# Recognizing the strands of a bacterial cytoskeletal protein

A surface built from β-strands poses a mixed chemical problem. Polar backbone groups, greasy side chains and charged side chains lie close together, and a partner must cover them without burying a polar group that has nothing to bond with. The target here, a polymer-forming cytoskeletal protein from Alphaproteobacteria, presented such a surface and was rich in acidic residues.

Target sequence: MSEITYISKEVSVEGVLEADDLKVVVAGSFSGNINANEVILEEGSRFDGEVDARIIVIEGELKGKVKSYQLKVSETARVDGELQTNSIEVASGAEIAGSISRVS

The starting design was a minibinder of 92 residues: NRPPLRLPLRAMDENGDVMTISLEEEDDEVKGIIEAEEGVSLSLVAEMMMPAKNVARSRGFDVVDFIYENGLDEEESEEAFEEYEEAAEELQ

In silico complex, binder last:
Amino acid sequence: MSEITYISKEVSVEGVLEADDLKVVVAGSFSGNINANEVILEEGSRFDGEVDARIIVIEGELKGKVKSYQLKVSETARVDGELQTNSIEVASGAEIAGSISRVS
Amino acid sequence: NRPPLRLPLRAMDENGDVMTISLEEEDDEVKGIIEAEEGVSLSLVAEMMMPAKNVARSRGFDVVDFIYENGLDEEESEEAFEEYEEAAEELQ
């Protein structure tokens, strides 16, 4: 299956990844912009920038902006920035600094 | 009326060695352009070929070739491509 983009734990990537219909899984580090259908920031990952996807799951560190339809912030997540989503689930233990707003 | 292809990506392995992968569109063909520092692992190059092909396919293109401009010789480029193909098959 070549529809999943996986950035492994030992890897740091910088740039713009526009993968409209695809799933992007970040185990390592990404700086820049991601536009996809589904993005998972795995535990231990670091993301700095903007992520725009229909479904976003945050288990790692995020600094910047999130735009989604559905957002899940896991207990291991550490978020510093702006979260814009239609629905959000925040697990006990998650840390969020910044703002959360609803997409109209 | 397709949106432009959105690359390049700059990637760094655990040793701090850097590569860049980008897409060049000409007519109806898309080629991957790889620039890699000496010492970049072939597994990183192979890993980065996957997002390039996926981005191109999301816009209706198949990547027909990968061109190295720096750091990889022809043998190393073939090894990276073979590693990518093996990884892609294992994901199916």
């Amino acid at each position: 299956m070549s529809e999943i983009t996986y950035i492994s734990k030992e890897v740091s990537v910088e740039g713009v990844l526009e993968a409209d219909d695809l799933k992007v899984v970040v185990a390592g580090s990404f700086s820049g912009n991601i536009n996809a259908n589904e993005v998972i920031l795995e535990e231990g990952s670091r993301f700095d920038g903007e992520v725009d996807a229909r479904i976003i799951v945050i288990e790692g560190e995020l600094k910047g902006k999130v735009k989604s339809y559905q957002l899940k912030v896991s207990e291991t997540a550490r978020v510093d920035g702006e979260l814009q989503t239609n629905s959000i689930e925040v697990a006990s233990g998650a840390e969020i600094a910044g703002s959360i707003s609803r997409v109209s | 009326n397709r949106p432009p292809l959105r690359l390049p990506l700059r990637a760094m392995d655990e040793n701090g060695d850097v590569m860049t992968i980008s897409l060049e569109e000409e007519d109806d063909e898309v080629k991957g352009i790889i620039e890699a520092e000496e010492g970049v692992s072939l597994s990183l190059v192979a890993e980065m070929m996957m997002p390039a092909k996926n981005v191109a396919r999301s816009r209706g293109f198949d990547v027909v070739d990968f061109i190295y401009e720096n750091g990889l010789d022809e043998e190393e480029s073939e090894e990276a491509f073979e590693e990518y193909e093996e990884a892609a098959e294992e994901l199916q």

Nothing was measured: all the structures and binding effects described here were predicted by computation. A script chose the mutations, and each variant was made from the running best and compared with it. Residues belong to the binder unless identified as the target's.

## The helices and the N-terminal segment

The first variant combined Leu44→Ala and Arg59→Glu in the first helix with Ala88→Gln in the second. The starting design could not be placed reliably on the target, so none of its residues had assignable partners. Predicted binding was reduced. The placement stayed uncertain, and the loss could not be traced to any one mutation.

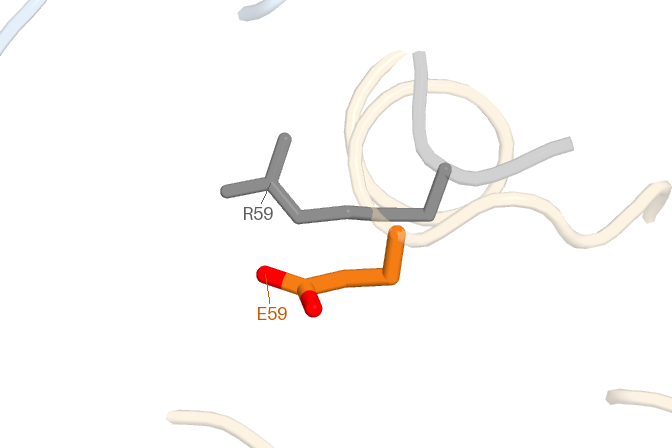
Arg59→Glu, with the old binder overlaid on the new pose, the old side chain gray and the new one orange; target residues, blue in close-ups, are too distant to appear. These views use one predicted model apiece and draw its polar contacts as dashes; a bond that most other predictions lack is treated as absent in the text.

Ser58→Val exchanged a small hydroxyl side chain in the first helix for a branched hydrocarbon. By the model, this variant was less likely to bind. No dependable complex emerged to explain why, although branching near the backbone can be awkward in a helix.

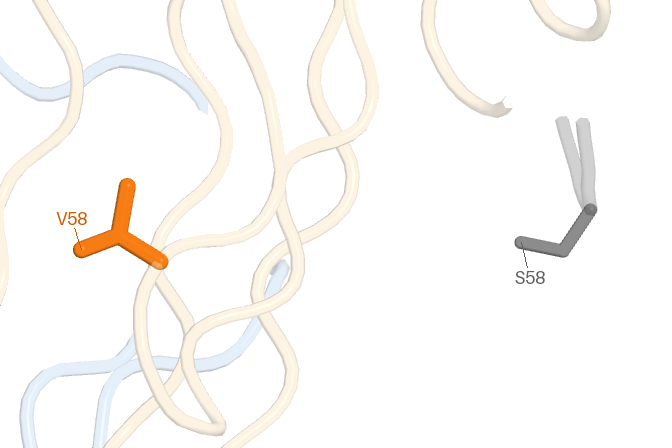
Ser58→Val, with the old binder overlaid on the new pose and no target residue near enough to draw.

Pro51→His replaced a rigid ring in the same helix with a larger, polar one. The mutation was predicted to be harmless but brought no gain. The binding arrangement remained unresolved, and the starting design was kept.

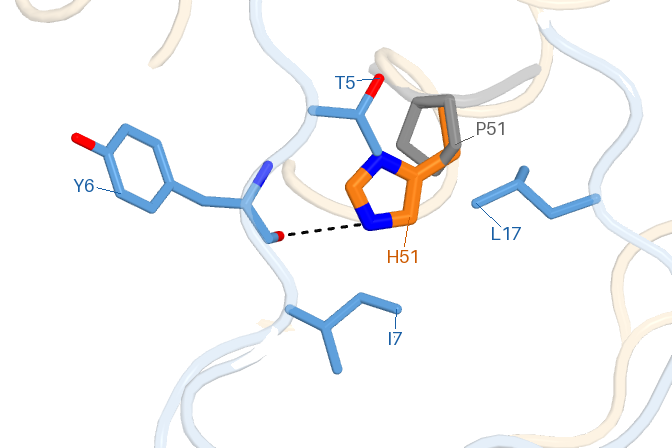
Pro51→His beside target Thr5, Tyr6, Ile7 and Leu17.

Arg6→Leu in the N-terminal loop came with Arg59→Asp and Leu91→Ile in the helices. Together they were predicted to be harmful, again without a trustworthy pose. Removing two arginines and adding an aspartate made the binder more negative, which may have been unfavorable against an acidic target.

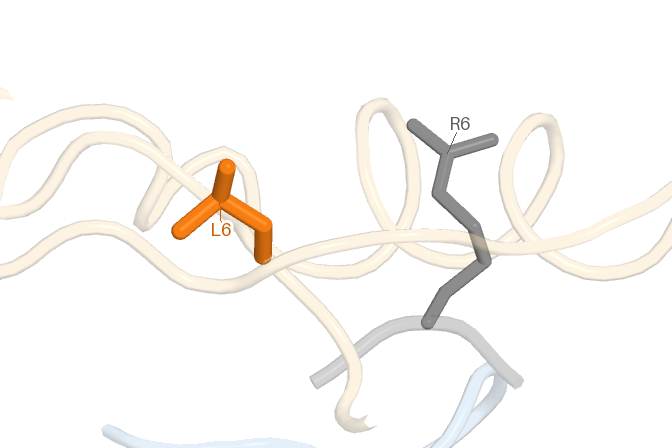
Arg6→Leu, with the old binder superimposed on the new pose and no target residue within drawing range.

Ala11→Leu enlarged a small side chain in the first strand. Predicted binding fell. The position may have had little room for bulk, but the geometry was too uncertain to show this.

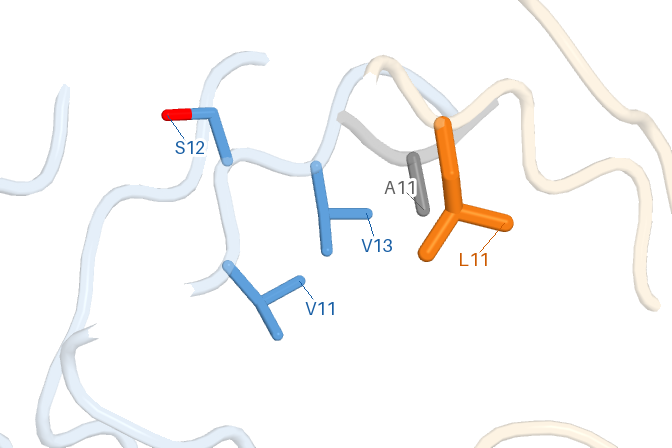
Ala11→Leu with target Val11, Ser12 and Val13.

Leu44→Lys put a charge in place of a hydrocarbon on the first helix. The model judged the variant less likely to bind and still gave it no settled position. Alanine here had also been part of an unfavorable variant, so both results were compatible with a need for a substantial nonpolar side chain.

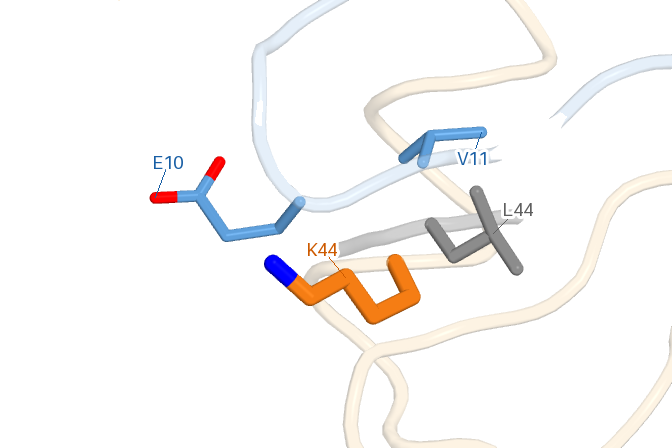
Leu44→Lys near target Glu10 and Val11.

Ser58→Pro removed both a hydroxyl and a backbone hydrogen-bond donor from the first helix. It was predicted to be harmful, and no contacts could be assigned. Proline, like valine before it, may have suited the local helix less well than serine.

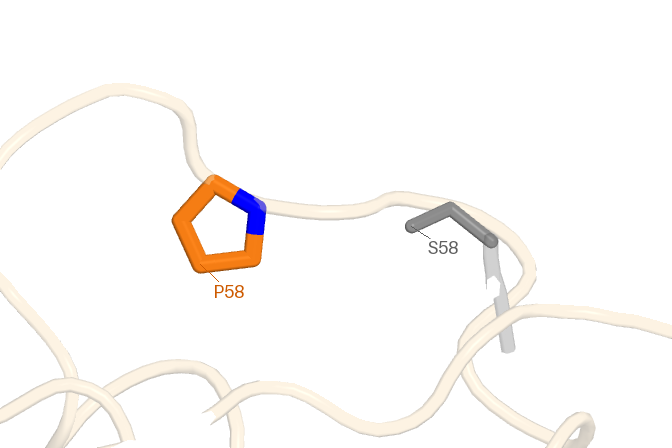
Ser58→Pro, with the old binder laid over the new pose and no target residue close enough to show.

Leu5→Ile moved a side-chain branch closer to the backbone in the N-terminal loop, where leucine had no known partner. Predicted binding was improved, and this variant became the running best. The binder could now be placed on the target, yet Ile5 made no consistent contact with it. The benefit may have come indirectly, through the shape of the loop.

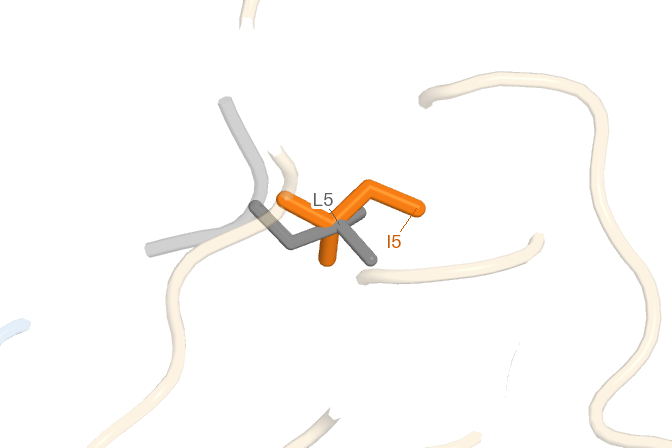
Leu5→Ile, with no target residue near enough to draw.

## The paired strand and the adjoining helix face

Glu14→Lys, Ser22→Asn and Pro51→Val were introduced together. Glu14, in a loop, had rested against target Glu10 and shared a backbone hydrogen bond with it. Pro51 had touched target Thr5, while Ser22 in the second strand had no regular partner on the target. The variant was far more likely to bind, by the model, and all three mutations were carried forward.

Lys14 and Val51 kept their predecessors' contacts, and Asn22 formed no lasting one. Elsewhere, Pro8 gained a backbone hydrogen bond to target Val16, and both Pro8 and Leu9 settled against that residue, while Asn54 lost contact with target Leu22. Relief of repulsion between two glutamates, or removal of a helical proline, could have allowed the longer strand pairing, but no single mutation could be credited.

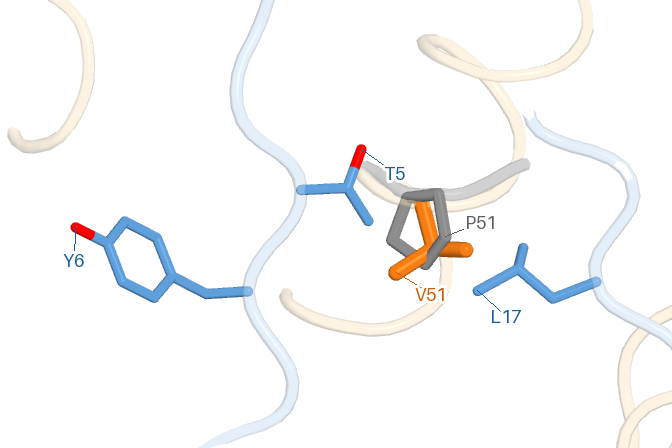
Pro51→Val with target Thr5, Tyr6 and Leu17.

Ala11→Val enlarged a residue that had only grazed target Val11, Ser12 and Val13. Predicted binding was reduced. The valine fitted against target Val11 and Val13, but Met48 lost its own contact with the latter. Since leucine had also been unfavorable here, extra bulk probably crowded the junction of strand, helix and target.

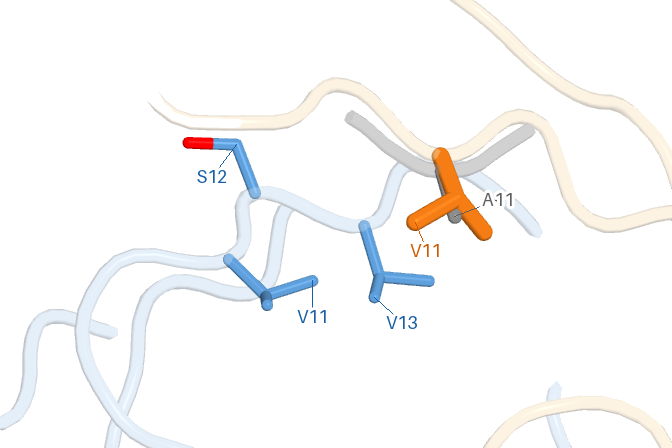
Ala11→Val opposite target Val11, Ser12 and Val13.

Another variant combined Pro8→Ser, Glu47→Tyr and Ser58→Gly. Pro8 had paired with and leaned on target Val16, Glu47 had hydrogen-bonded to both the backbone and side chain of target Ser8, and Ser58 had touched target Leu22. The combination was predicted to be very harmful, and the binder no longer had a reliable placement. Loss of the glutamate's hydrogen bonds, a looser loop and a more flexible helix were all plausible contributors.

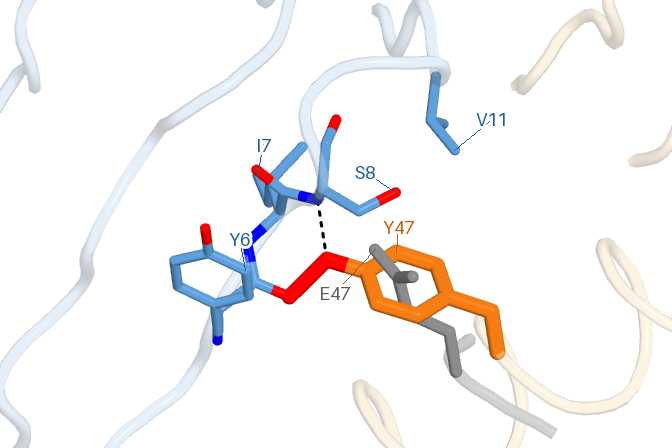
Glu47→Tyr among target Tyr6, Ile7, Ser8 and Val11.

## The second helix and the rim of the interface

Ser77→Ala altered a residue of the second helix that had no persistent contact with the target. The mutation was predicted to be helpful and joined the running best. Ala77 did not engage the target either, but salt bridges appeared from Arg6 to target Glu18 and from Lys14 to target Glu10. Alanine favors helices and may have steadied the fold that presented these residues.

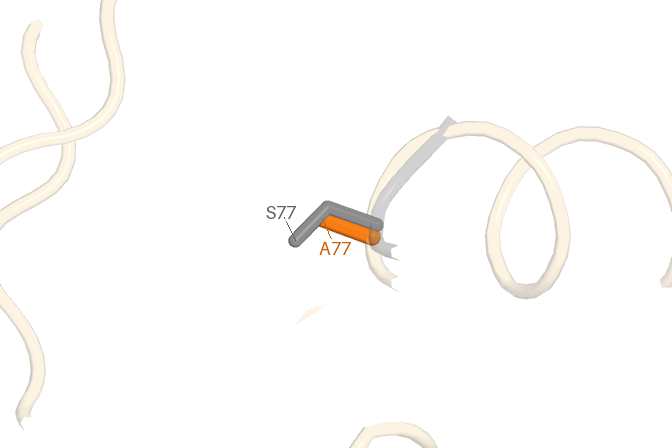
Ser77→Ala, with no target residue within drawing range.

Arg6→His changed the loop residue that bridged to target Glu18. By the model, binding became less likely. Histidine found no steady partner, probably because it is shorter than arginine and mostly uncharged at neutral pH.

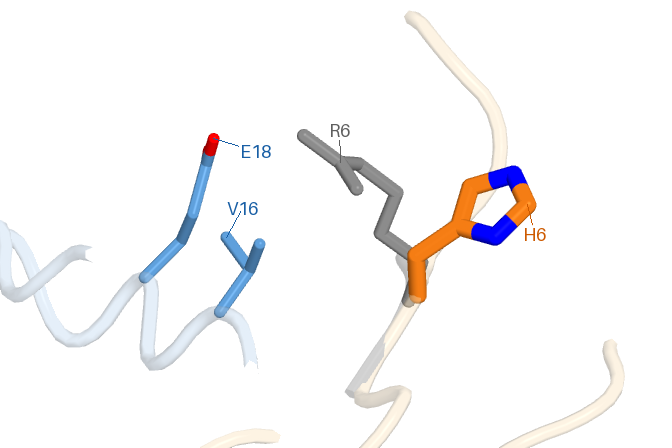
Arg6→His near target Val16 and Glu18.

Pro8→Glu replaced the ring that lay against target Val16, where the two backbones were also hydrogen-bonded. Predicted binding was sharply reduced. That hydrogen bond survived, but neither Glu8 nor Leu9 packed against target Val16, and Lys14 lost its backbone bond to target Glu10. Arg6 gained some contact with target Glu18.

Proline probably supplied both a nonpolar surface and a restrained backbone at the entrance to the strand. That reading also fitted the earlier variant containing serine here, although glutamate may have added a charge penalty.

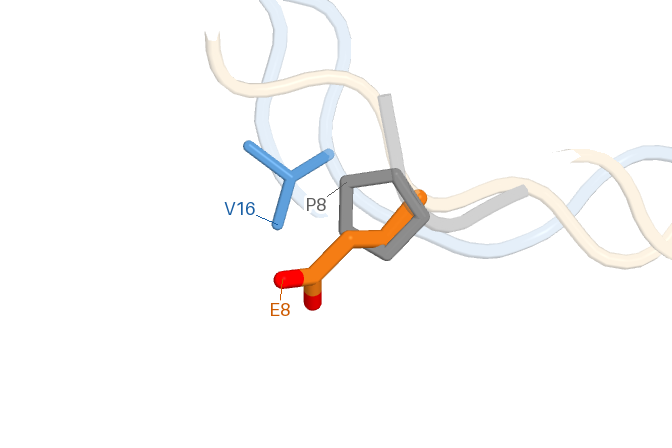
Pro8→Glu beside target Val16.

Arg57→Ala shortened a side chain of the first helix that had formed a salt bridge with target Glu3. Predicted binding was essentially unchanged, and the running best kept its arginine. Alanine touched target Met1 instead. Either that contact compensated, or a bridge to the target's terminal loop had been worth little.

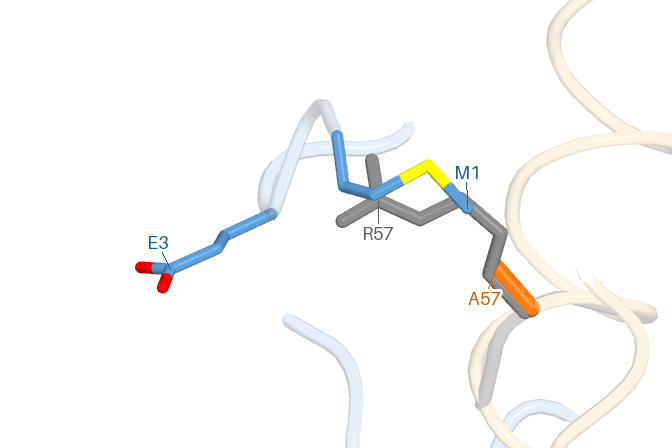
Arg57→Ala with target Met1 and Glu3.

Arg2→His, Leu9→Ile and Val51→Leu were made together. Arg2 had formed a salt bridge with target Asp20, Leu9 had nestled among target Val13, Gly15, Val16 and Phe30, and Val51 had met target Thr5. The set was predicted to be harmful.

His2 had no stable partner, and Ile9 retained only target Val13 and Gly15. Leu51 added target Leu17 to its contacts and Arg57 pressed against target Glu3, but Lys14 lost both its backbone bond and its salt bridge to target Glu10. The losses along the strand and its loops seemingly outweighed the added helix packing, though the mutations' separate shares were unknown.

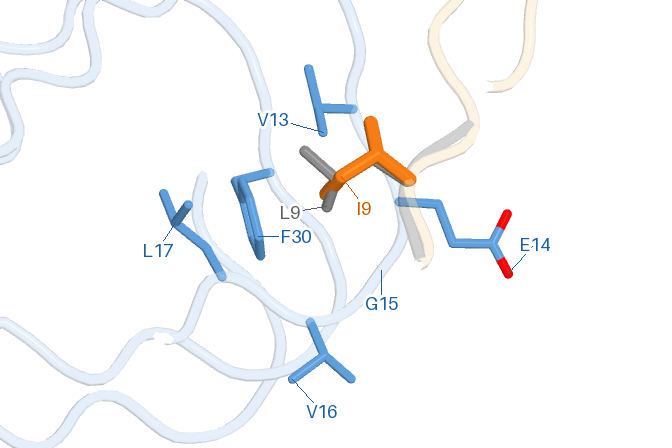
Leu9→Ile with target Val13, Glu14, Gly15, Val16, Leu17 and Phe30.

Lys14→Gln neutralized a residue that met target Glu10 through packing, a backbone hydrogen bond and a salt bridge. The variant was about as likely to bind, by the model, and was not adopted. Glutamine kept everything but the salt bridge, suggesting that positive charge was dispensable here. If the earlier Glu14→Lys had helped, it may have done so by removing a negative charge.

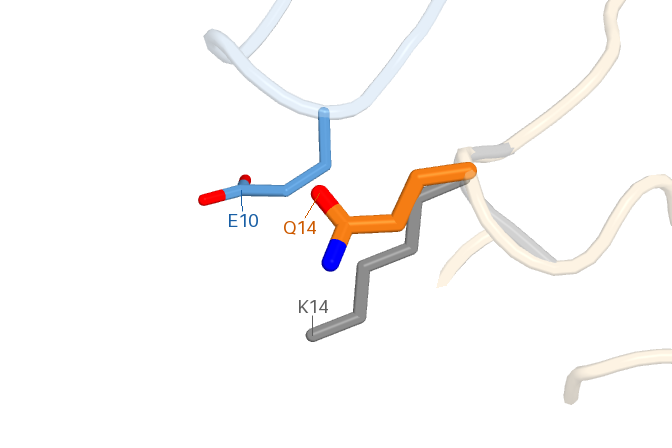
Lys14→Gln beside target Glu10.

## The interface as a whole

The best design overall carried Leu5→Ile, Glu14→Lys, Ser22→Asn, Pro51→Val and Ser77→Ala. Its predicted binding was greatly improved over the start, and its interface was modelled with confidence.

Final sequence: NRPPIRLPLRAMDKNGDVMTINLEEEDDEVKGIIEAEEGVSLSLVAEMMMVAKNVARSRGFDVVDFIYENGLDEEEAEEAFEEYEEAAEELQ

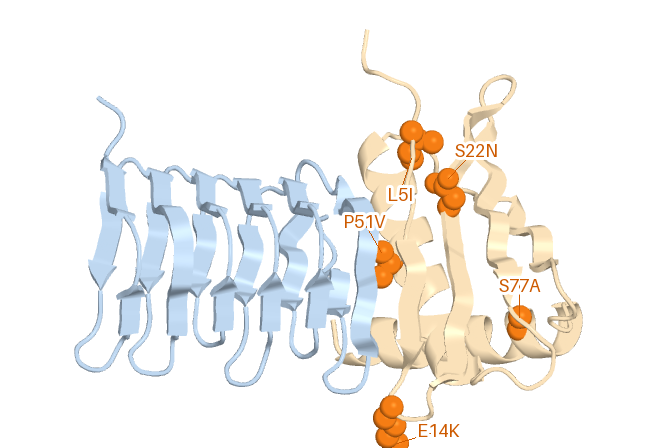
The final complex, with the target pale blue, the binder pale orange and side chains that differ from the start shown as orange spheres.

The predictions favored a binder that paired its backbone with the target's, through hydrogen bonds from positions 8, 10, 12 and 14 to target Val16, Glu14, Ser12 and Glu10, respectively. Along this segment they preferred rigid proline at 8 and small alanine at 11. Leucine at 9 reached more of the target's nonpolar surface than isoleucine did, although that exchange was never tested alone.

The first helix completed the modelled interface. Nonpolar Leu44, Met48 and Val51 covered target Val11, Val13 and Thr5, respectively, and small Ser58 met target Leu22. Glu47 hydrogen-bonded to target Ser8, and Asn54 to target Ile4 and Thr5. At the rim, the predictions favored arginine at 6 opposite target Glu18, whereas the salt bridges from 14 and 57 could each be spared. Away from the contacts they favored Ile5 and Ala77, possibly for their effects on the binder's own shape.

The changes to avoid, by the model, were added bulk at 11, lysine at 44, valine or proline at 58, loss of Arg6 and, above all, an acidic residue in place of Pro8.